The target is a response regulator from Rhodospirillales, or possibly one domain of it: MKLLVVEDDPLIGPAVKAVLENAGYTVVGPLRDANKAARLGARERPDLALVDVYLAGGETGLTLARRLWEDNRIPSLLLTGFDHHGEAARDFAIGLLRKPVMPDALVDAIGAVGELLGGLRPSYIPPSLELFRSQAALAEMTAEPAGAHRAHSA

The starting binder is a 65-residue minibinder: MDKTDKTAISAIKLAKKKLEEDPDENFDSAYKLVEFLVKFVKKRGASEEMDKELKELMEMLKKAQ

This is the structural model for those sequences.
Amino acid sequence: MKLLVVEDDPLIGPAVKAVLENAGYTVVGPLRDANKAARLGARERPDLALVDVYLAGGETGLTLARRLWEDNRIPSLLLTGFDHHGEAARDFAIGLLRKPVMPDALVDAIGAVGELLGGLRPSYIPPSLELFRSQAALAEMTAEPAGAHRAHSA
Amino acid sequence: MDKTDKTAISAIKLAKKKLEEDPDENFDSAYKLVEFLVKFVKKRGASEEMDKELKELMEMLKKAQ
Repeated sequence: MKLLVVEDDPLIGPAVKAVLENAGYTVVGPLRDANKAARLGARERPDLALVDVYLAGGETGLTLARRLWEDNRIPSLLLTGFDHHGEAARDFAIGLLRKPVMPDALVDAIGAVGELLGGLRPSYIPPSLELFRSQAALAEMTAEPAGAHRAHSA
Repeated sequence: MDKTDKTAISAIKLAKKKLEEDPDENFDSAYKLVEFLVKFVKKRGASEEMDKELKELMEMLKKAQ
């Protein structure tokens, strides 16, 4: 599974990458710039984006996650310190992972999301992970062919 | 050396550099990195170089408190 990591912190981003690569994932990033992340998302076609809600200059992580989903059907797992962003994001993100993000919880969360994207029920959901039902329901069904970008608009 | 160890060591070295430049500004970020990597190393293990670098960063945080 190919992951896009978007994290502003110049220390945490590489550490997250290290943990995910050790778990066997391919990692694009870490990227700190939302516009560059959107461009690389379109080019690299990651299966999942891991997006910090608080990028440089505020809540640009929510805007990026919405762009990735709406423009390219790339699901995002949001990293946030608080749950209140969940309501805003339920239409375009697959879930959120509450900070502080520990290495084991990160790997378990990515594994759970990977199972949903593959049409399976997650075998374990760590306590810090919240999955949004609308995204999980879409992930359980066979995805429409790549040419059906407007499947949710009808 | 393992790619994972190299990536983690690069982050640790950057944290040490940032603490030298401005300890007040960079303390919280470096502390979060140490918490994250200590838990990772405890489960996975670390190379001798990674252990050394992480230990040095921990000592720098101790002095910066």

The site on the target combines helical residues (Leu11, Ile12, Ala15, Val16, Ala18, Val19, Glu21, Asn22, Pro103, Asp104, Leu106) with loop residues (Asp9, Pro10, Val101, Met102). The binder faces it with helices 1 and 2. Every structure and every shift in binding described here is computed, not measured.

Each mutant is built from and compared with the reference, the best design so far, which is initially the starting binder. All changes are to the binder.

## Mutant 1

Q: Binder Lys3 forms a salt bridge with target Glu21, Leu14 rests on target Pro10 and Leu11, and Phe40 covers target Val19, Asn22 and Pro103. What follows from combining p.Lys3Arg, p.Leu14Tyr and p.Phe40Leu?

A: Predicted binding is much weaker, and the mutant cannot be placed reliably on the target. Arginine keeps the positive charge, so the bulkier residue 14 or the lost ring at 40 may matter more, but the effects cannot be separated.

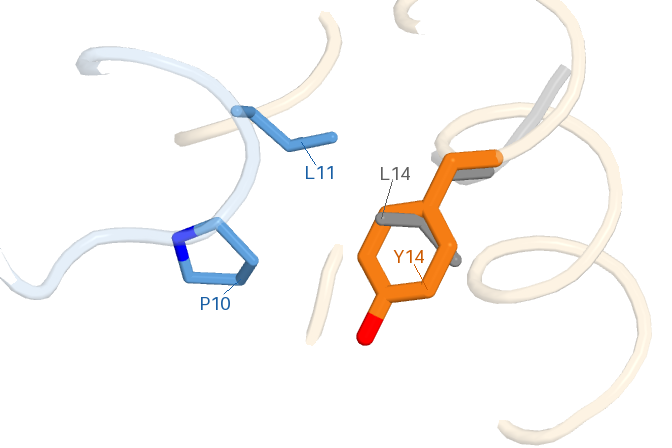
The change p.Leu14Tyr beside target Pro10 and Leu11, with the old side chain gray, the new one orange and target residues blue. Here and below, any dashes link polar atoms that lie close in one sampled model; the discussion ignores those that don't recur across predictions.

## Mutant 2

Q: On helix 1, Lys3 pairs with target Glu21, Thr4 touches target Ala18 and Asn22, and Thr7 touches target Pro14 and Ala18. How do p.Lys3Arg, p.Thr4Gln and p.Thr7Tyr fare together?

A: They are expected to hurt. The binding position becomes uncertain, possibly because larger side chains crowd the space where two small threonines meet the target helix.

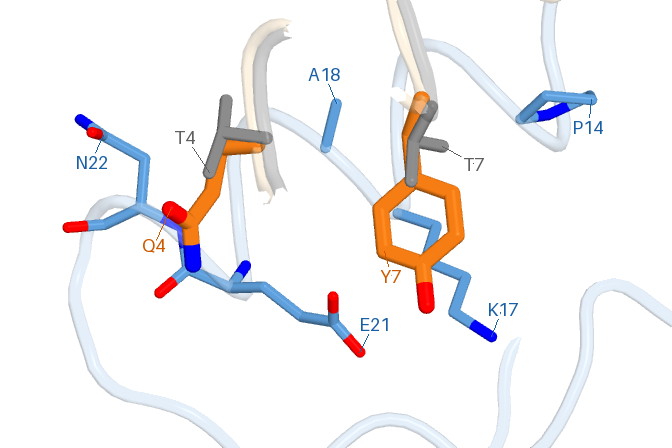
The changes p.Thr7Tyr and p.Thr4Gln near target Pro14, Lys17, Ala18, Glu21 and Asn22.

## Mutant 3

Q: What does p.Thr7Leu do alone, replacing the small polar side chain against target Pro14 and Ala18?

A: It is predicted to be highly damaging. No dependable arrangement emerges, so contacts offer no explanation. A larger, purely hydrophobic residue may suit this spot poorly, given the charged target Lys17 and Glu21 nearby.

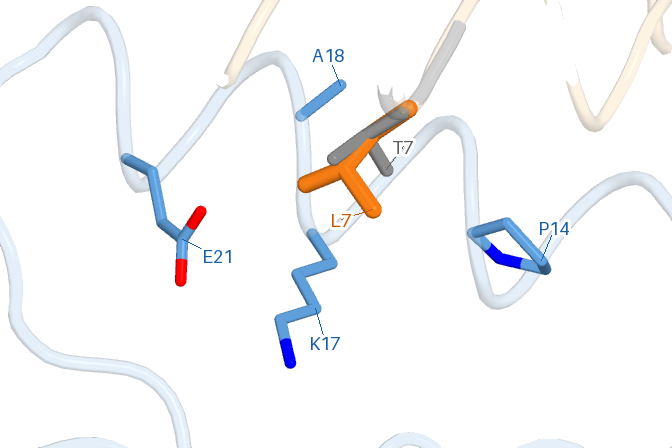
The change p.Thr7Leu with target Pro14, Lys17, Ala18 and Glu21.

## Mutant 4

Q: Ala8 grazes target Ala18, Leu14 meets target Pro10 and Leu11, and Phe40 lies over target Val19, Asn22 and Pro103. What comes of p.Ala8Trp, p.Leu14Ile and p.Phe40Gln?

A: The set is expected to hurt badly, and the model settles on no clear complex. Polar glutamine may cover the Val19 and Pro103 surface poorly, though the added bulk at 8 or altered branching at 14 could also contribute.

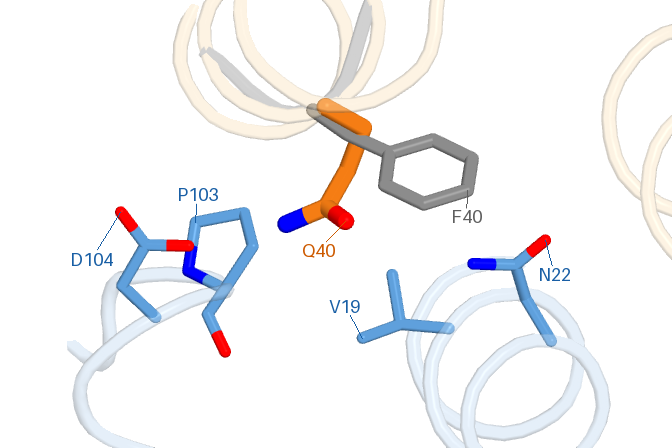
The change p.Phe40Gln, overlaid on the reference pose, with target Val19, Asn22, Pro103 and Asp104.

## Mutant 5

Q: Suppose p.Lys3Tyr, p.Thr4Trp and p.Thr7Trp put aromatics where helix 1 meets target Glu21, Ala18, Asn22 and Pro14. What happens?

A: Predicted binding is weaker, and the binder docks differently. Tyr3 lies against target Pro100 and Met102 and hydrogen bonds to the Val101 backbone. Trp4 reaches target Leu11 and Ile12, while Trp7 covers Ala15, Val19, Met102 and Pro103. The rings apparently compete for the hydrophobic surface that helix 2 otherwise occupies.

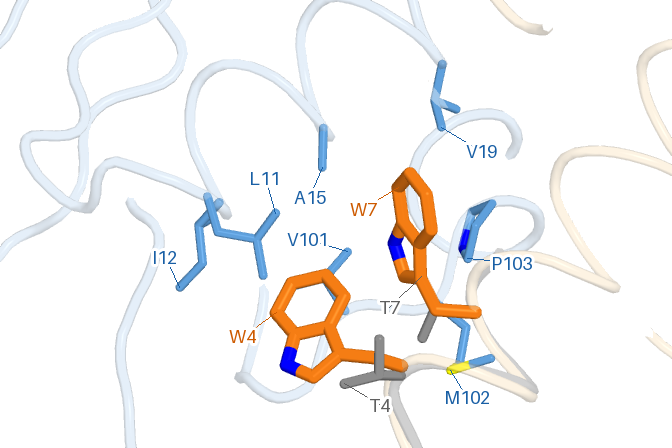
The changes p.Thr7Trp and p.Thr4Trp with target Leu11, Ile12, Ala15, Val19, Val101, Met102 and Pro103, the reference binder overlaid on the mutant's pose.

## Mutant 6

Q: Asn26, on helix 2, has no lasting contact with the target. What is the effect of p.Asn26Trp?

A: The change is predicted to be advantageous. Trp26 settles against target Pro10 and Leu11, while binder Lys18 loses its contact with Pro10. The broad indole ring probably buries these nonpolar side chains better than before. This mutant becomes the reference.

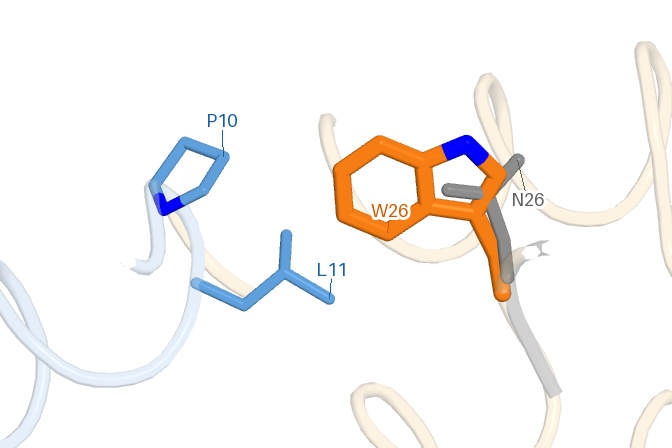
The change p.Asn26Trp next to target Pro10 and Leu11.

## Mutant 7

Q: Trp26 covers target Pro10 and Leu11, while Ala8 and Ala30 only brush target Ala18 and Leu11, respectively. Where do p.Ala8Lys, p.Trp26Leu and p.Ala30Met lead?

A: Together they are predicted to be severely damaging, with no trustworthy placement on the target. Leucine offers less surface than tryptophan, and either alanine replacement could crowd its neighbours, so the cause stays open.

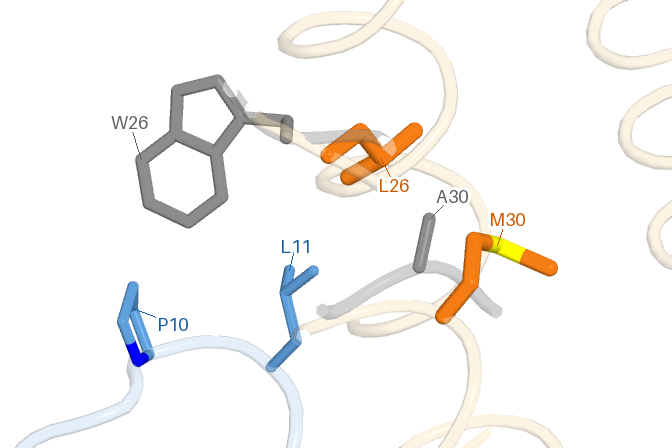
The changes p.Trp26Leu and p.Ala30Met, overlaid on the reference pose, with target Pro10 and Leu11.

## Mutant 8

Q: How does p.Trp26Tyr, a swap of one aromatic for another over target Pro10 and Leu11, compare?

A: It is expected to hurt. Tyr26 keeps no persistent contact with the target, which suggests that the size and shape of tryptophan matter beyond aromatic character alone. Trp26 stays.

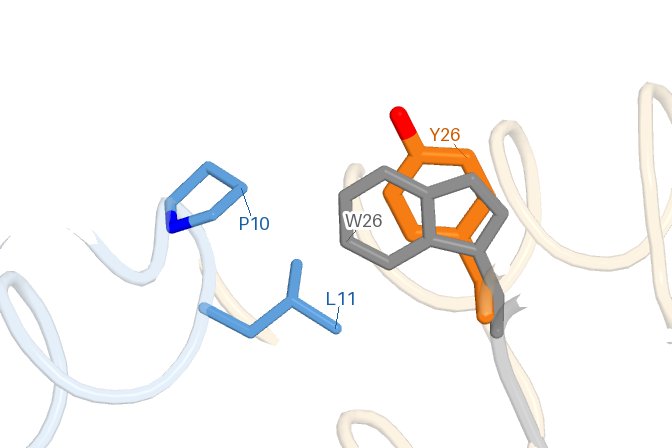
The change p.Trp26Tyr alongside target Pro10 and Leu11.

## Mutant 9

Q: Thr4 touches target Ala18 and Asn22, Ala15 sits against target Leu11, and Arg44 leans on and hydrogen bonds to target Asn22. What do p.Thr4Phe, p.Ala15Phe and p.Arg44Leu do?

A: Predicted binding is far weaker, and the docking is unresolved. Two rings may overfill close contacts, and leucine's side chain cannot make arginine's hydrogen bond. No single change can be blamed.

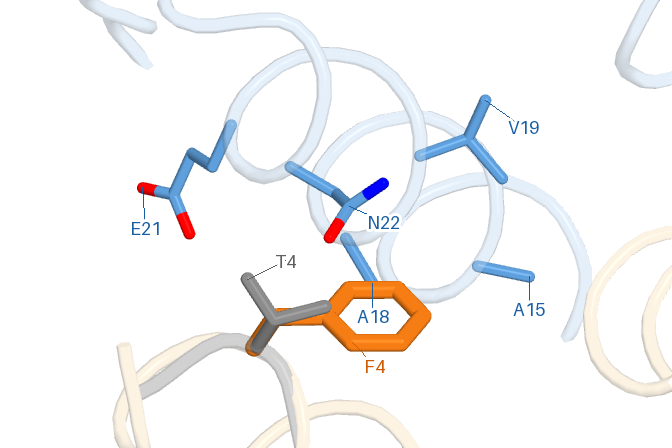
The change p.Thr4Phe, overlaid on the reference pose, with target Ala15, Ala18, Val19, Glu21 and Asn22.

## Mutant 10

Q: Phe40 spans target Val19, Asn22 and Pro103. What results from p.Phe40Asp by itself?

A: This is predicted to be very damaging. Asp40 still touches Val19 and Pro103, but not Asn22. Binder Thr4 gains hydrogen bonds to target Asn22 and the Ala18 backbone, while Lys3 loses its salt bridge and Arg44 its hydrogen bond. A small, charged group is probably a poor cover for this largely nonpolar patch, consistent with the earlier mutants lacking Phe40.

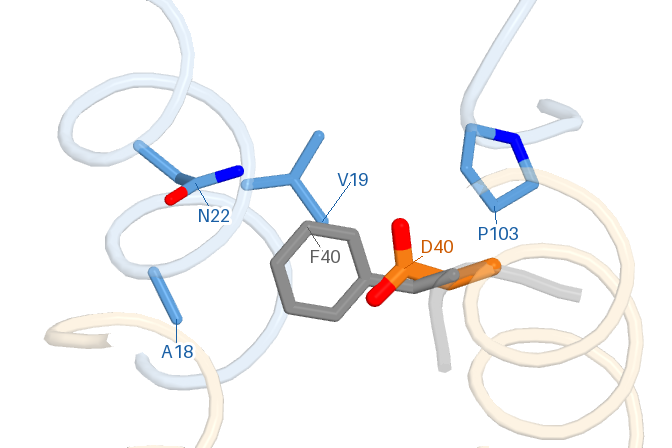
The change p.Phe40Asp among target Ala18, Val19, Asn22 and Pro103.

## Mutant 11

Q: Glu35, within helix 2, lies against target Met102. How does p.Glu35Pro play out?

A: It is expected to hurt greatly, and no reliable complex is found. Proline lacks the backbone hydrogen that a helix needs for bonding, so it probably distorts helix 2 right beside Phe36, which fills the middle of the site.

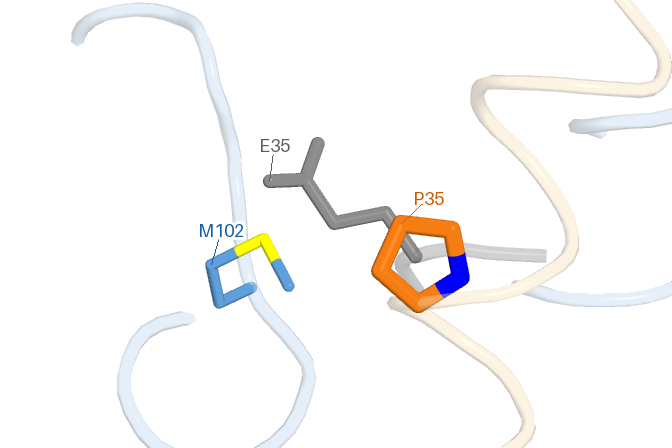
The change p.Glu35Pro beside target Met102.

## Mutant 12

Q: In the current reference, Thr7 touches target Pro14, Lys17 and Ala18. What does p.Thr7Phe bring?

A: Predicted binding is weaker. Phe7 meets Lys17 and Ala18 but not Pro14, and the salt bridge from binder Lys3 to target Glu21 disappears. The ring may nudge the start of helix 1 out of position. As with leucine, extra hydrophobic bulk seems unwelcome here.

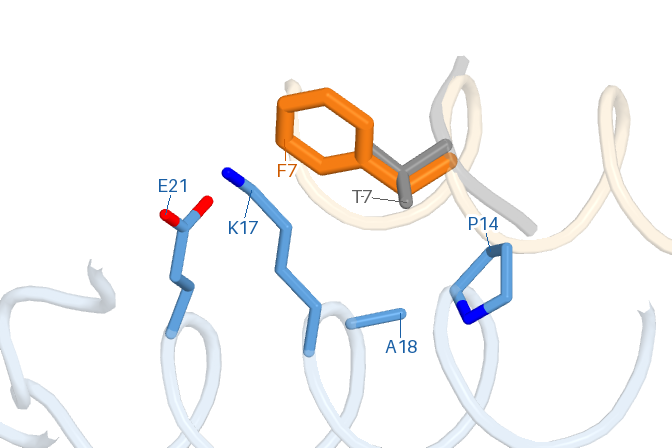
The change p.Thr7Phe with target Pro14, Lys17, Ala18 and Glu21.

## Mutant 13

Q: Leu33 contacts target Leu11, Phe36 nestles among target Ala15, Val16, Val19, Val101, Met102 and Pro103, and Phe40 covers target Val19, Asn22 and Pro103. What about p.Leu33Tyr, p.Phe36Ile and p.Phe40Ser?

A: The combination is predicted to be highly damaging, leaving the binder's position undefined. Removing both phenylalanines probably empties much of the hydrophobic centre, although the share of each change is unknown.

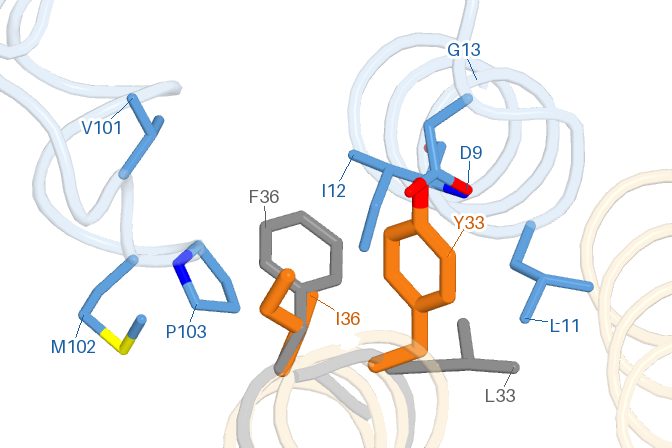
The changes p.Phe36Ile and p.Leu33Tyr, overlaid on the reference pose, with target Asp9, Leu11, Ile12, Gly13, Val101, Met102 and Pro103.

## Mutant 14

Q: Ala8 and Lys32 make only glancing contact with target Ala18 and Ile12, respectively, and Lys39 lies along target Met102 and Pro103. How do p.Ala8Ile, p.Lys32Glu and p.Lys39Ala perform?

A: They are expected to help. Ile8 now fits against Ala18, Glu32 rests on Ile12 despite the like charge of target Asp9 nearby, and Ala39 retains only Pro103. Closer nonpolar packing may outweigh the repulsion, but no change can be credited individually. All three enter the reference.

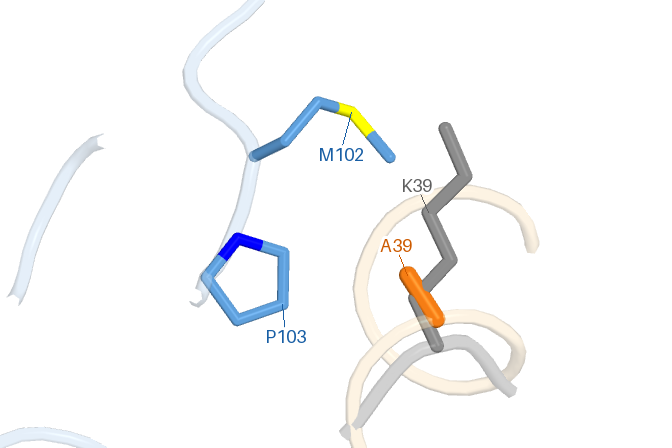
The change p.Lys39Ala near target Met102 and Pro103.

## Mutant 15

Q: With Thr7 against target Pro14 and Ala18, what difference does p.Thr7Glu make?

A: Predicted binding is stronger. The contacts do not explain this, since Glu7 gives up that packing and sits near the likewise negative target Glu21. Glutamate may favor a helix more than threonine does, while suiting a water-exposed edge better than leucine or phenylalanine. Glu7 is carried forward.

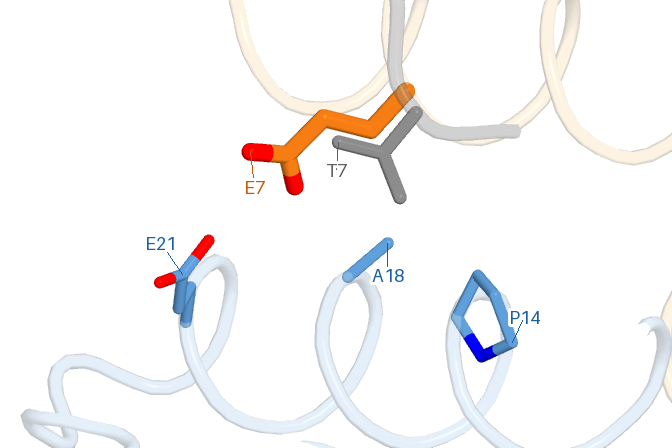
The change p.Thr7Glu with target Pro14, Ala18 and Glu21.

## Mutant 16

Q: Glu48, on helix 3, makes no sustained contact with the target. What does p.Glu48Pro do?

A: It is predicted to be tolerated, with binding about the same. Pro48 also stays clear of the target, which may be why proline costs little here compared with position 35. The reference is unchanged.

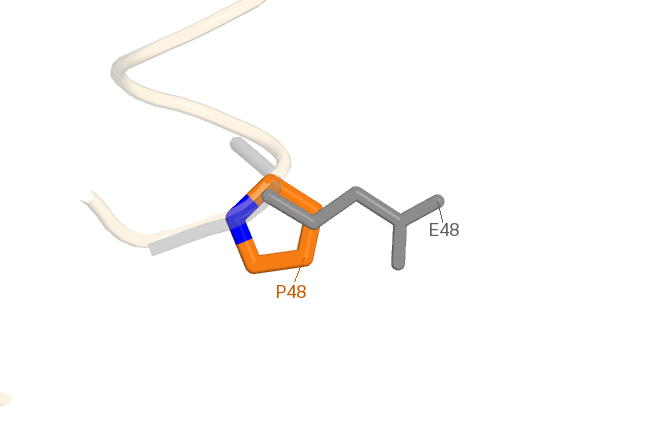
The change p.Glu48Pro, with no target residue close enough to draw.

## The resulting design

The best design is mutant 15, carrying p.Thr7Glu, p.Ala8Ile, p.Asn26Trp, p.Lys32Glu and p.Lys39Ala. Its interface is modelled with confidence, and its predicted binding is much stronger than that of the starting binder.

Its sequence is: MDKTDKEIISAIKLAKKKLEEDPDEWFDSAYELVEFLVAFVKKRGASEEMDKELKELMEMLKKAQ

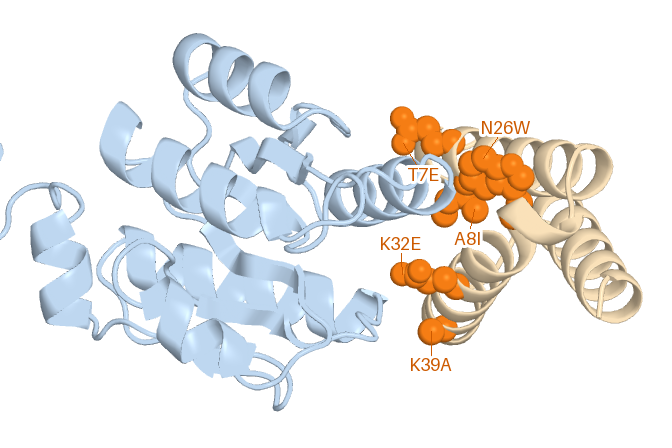
The whole final complex, with the target pale blue, the binder pale orange and side chains that differ from the start as orange spheres.

## What this target wants

The predictions favor a hydrophobic centre supplied by helix 2. Binder Phe36 sits among target Ala15, Val16, Val19, Val101, Met102, Pro103 and Leu106, and Phe40 covers Val19, Asn22 and Pro103. Large nonpolar rings appear to suit both positions, though only 40 is tested alone. At 26, tryptophan is preferred to asparagine or tyrosine over target Pro10 and Leu11, with binder Leu14, Ala15 and Leu33 also surrounding Leu11.

Around this centre, binder Lys3 pairs with target Glu21, Ser29 hydrogen bonds to target Asp9, and the small Thr4 meets target Ala18 and Asn22. Position 7 does best with glutamate, while Ile8, Glu32 and Ala39 are supported only as a group.

The predictions argue against hydrophobic bulk at 7, a cluster of aromatics at the start of helix 1, a small charged residue at 40, and proline within helix 2.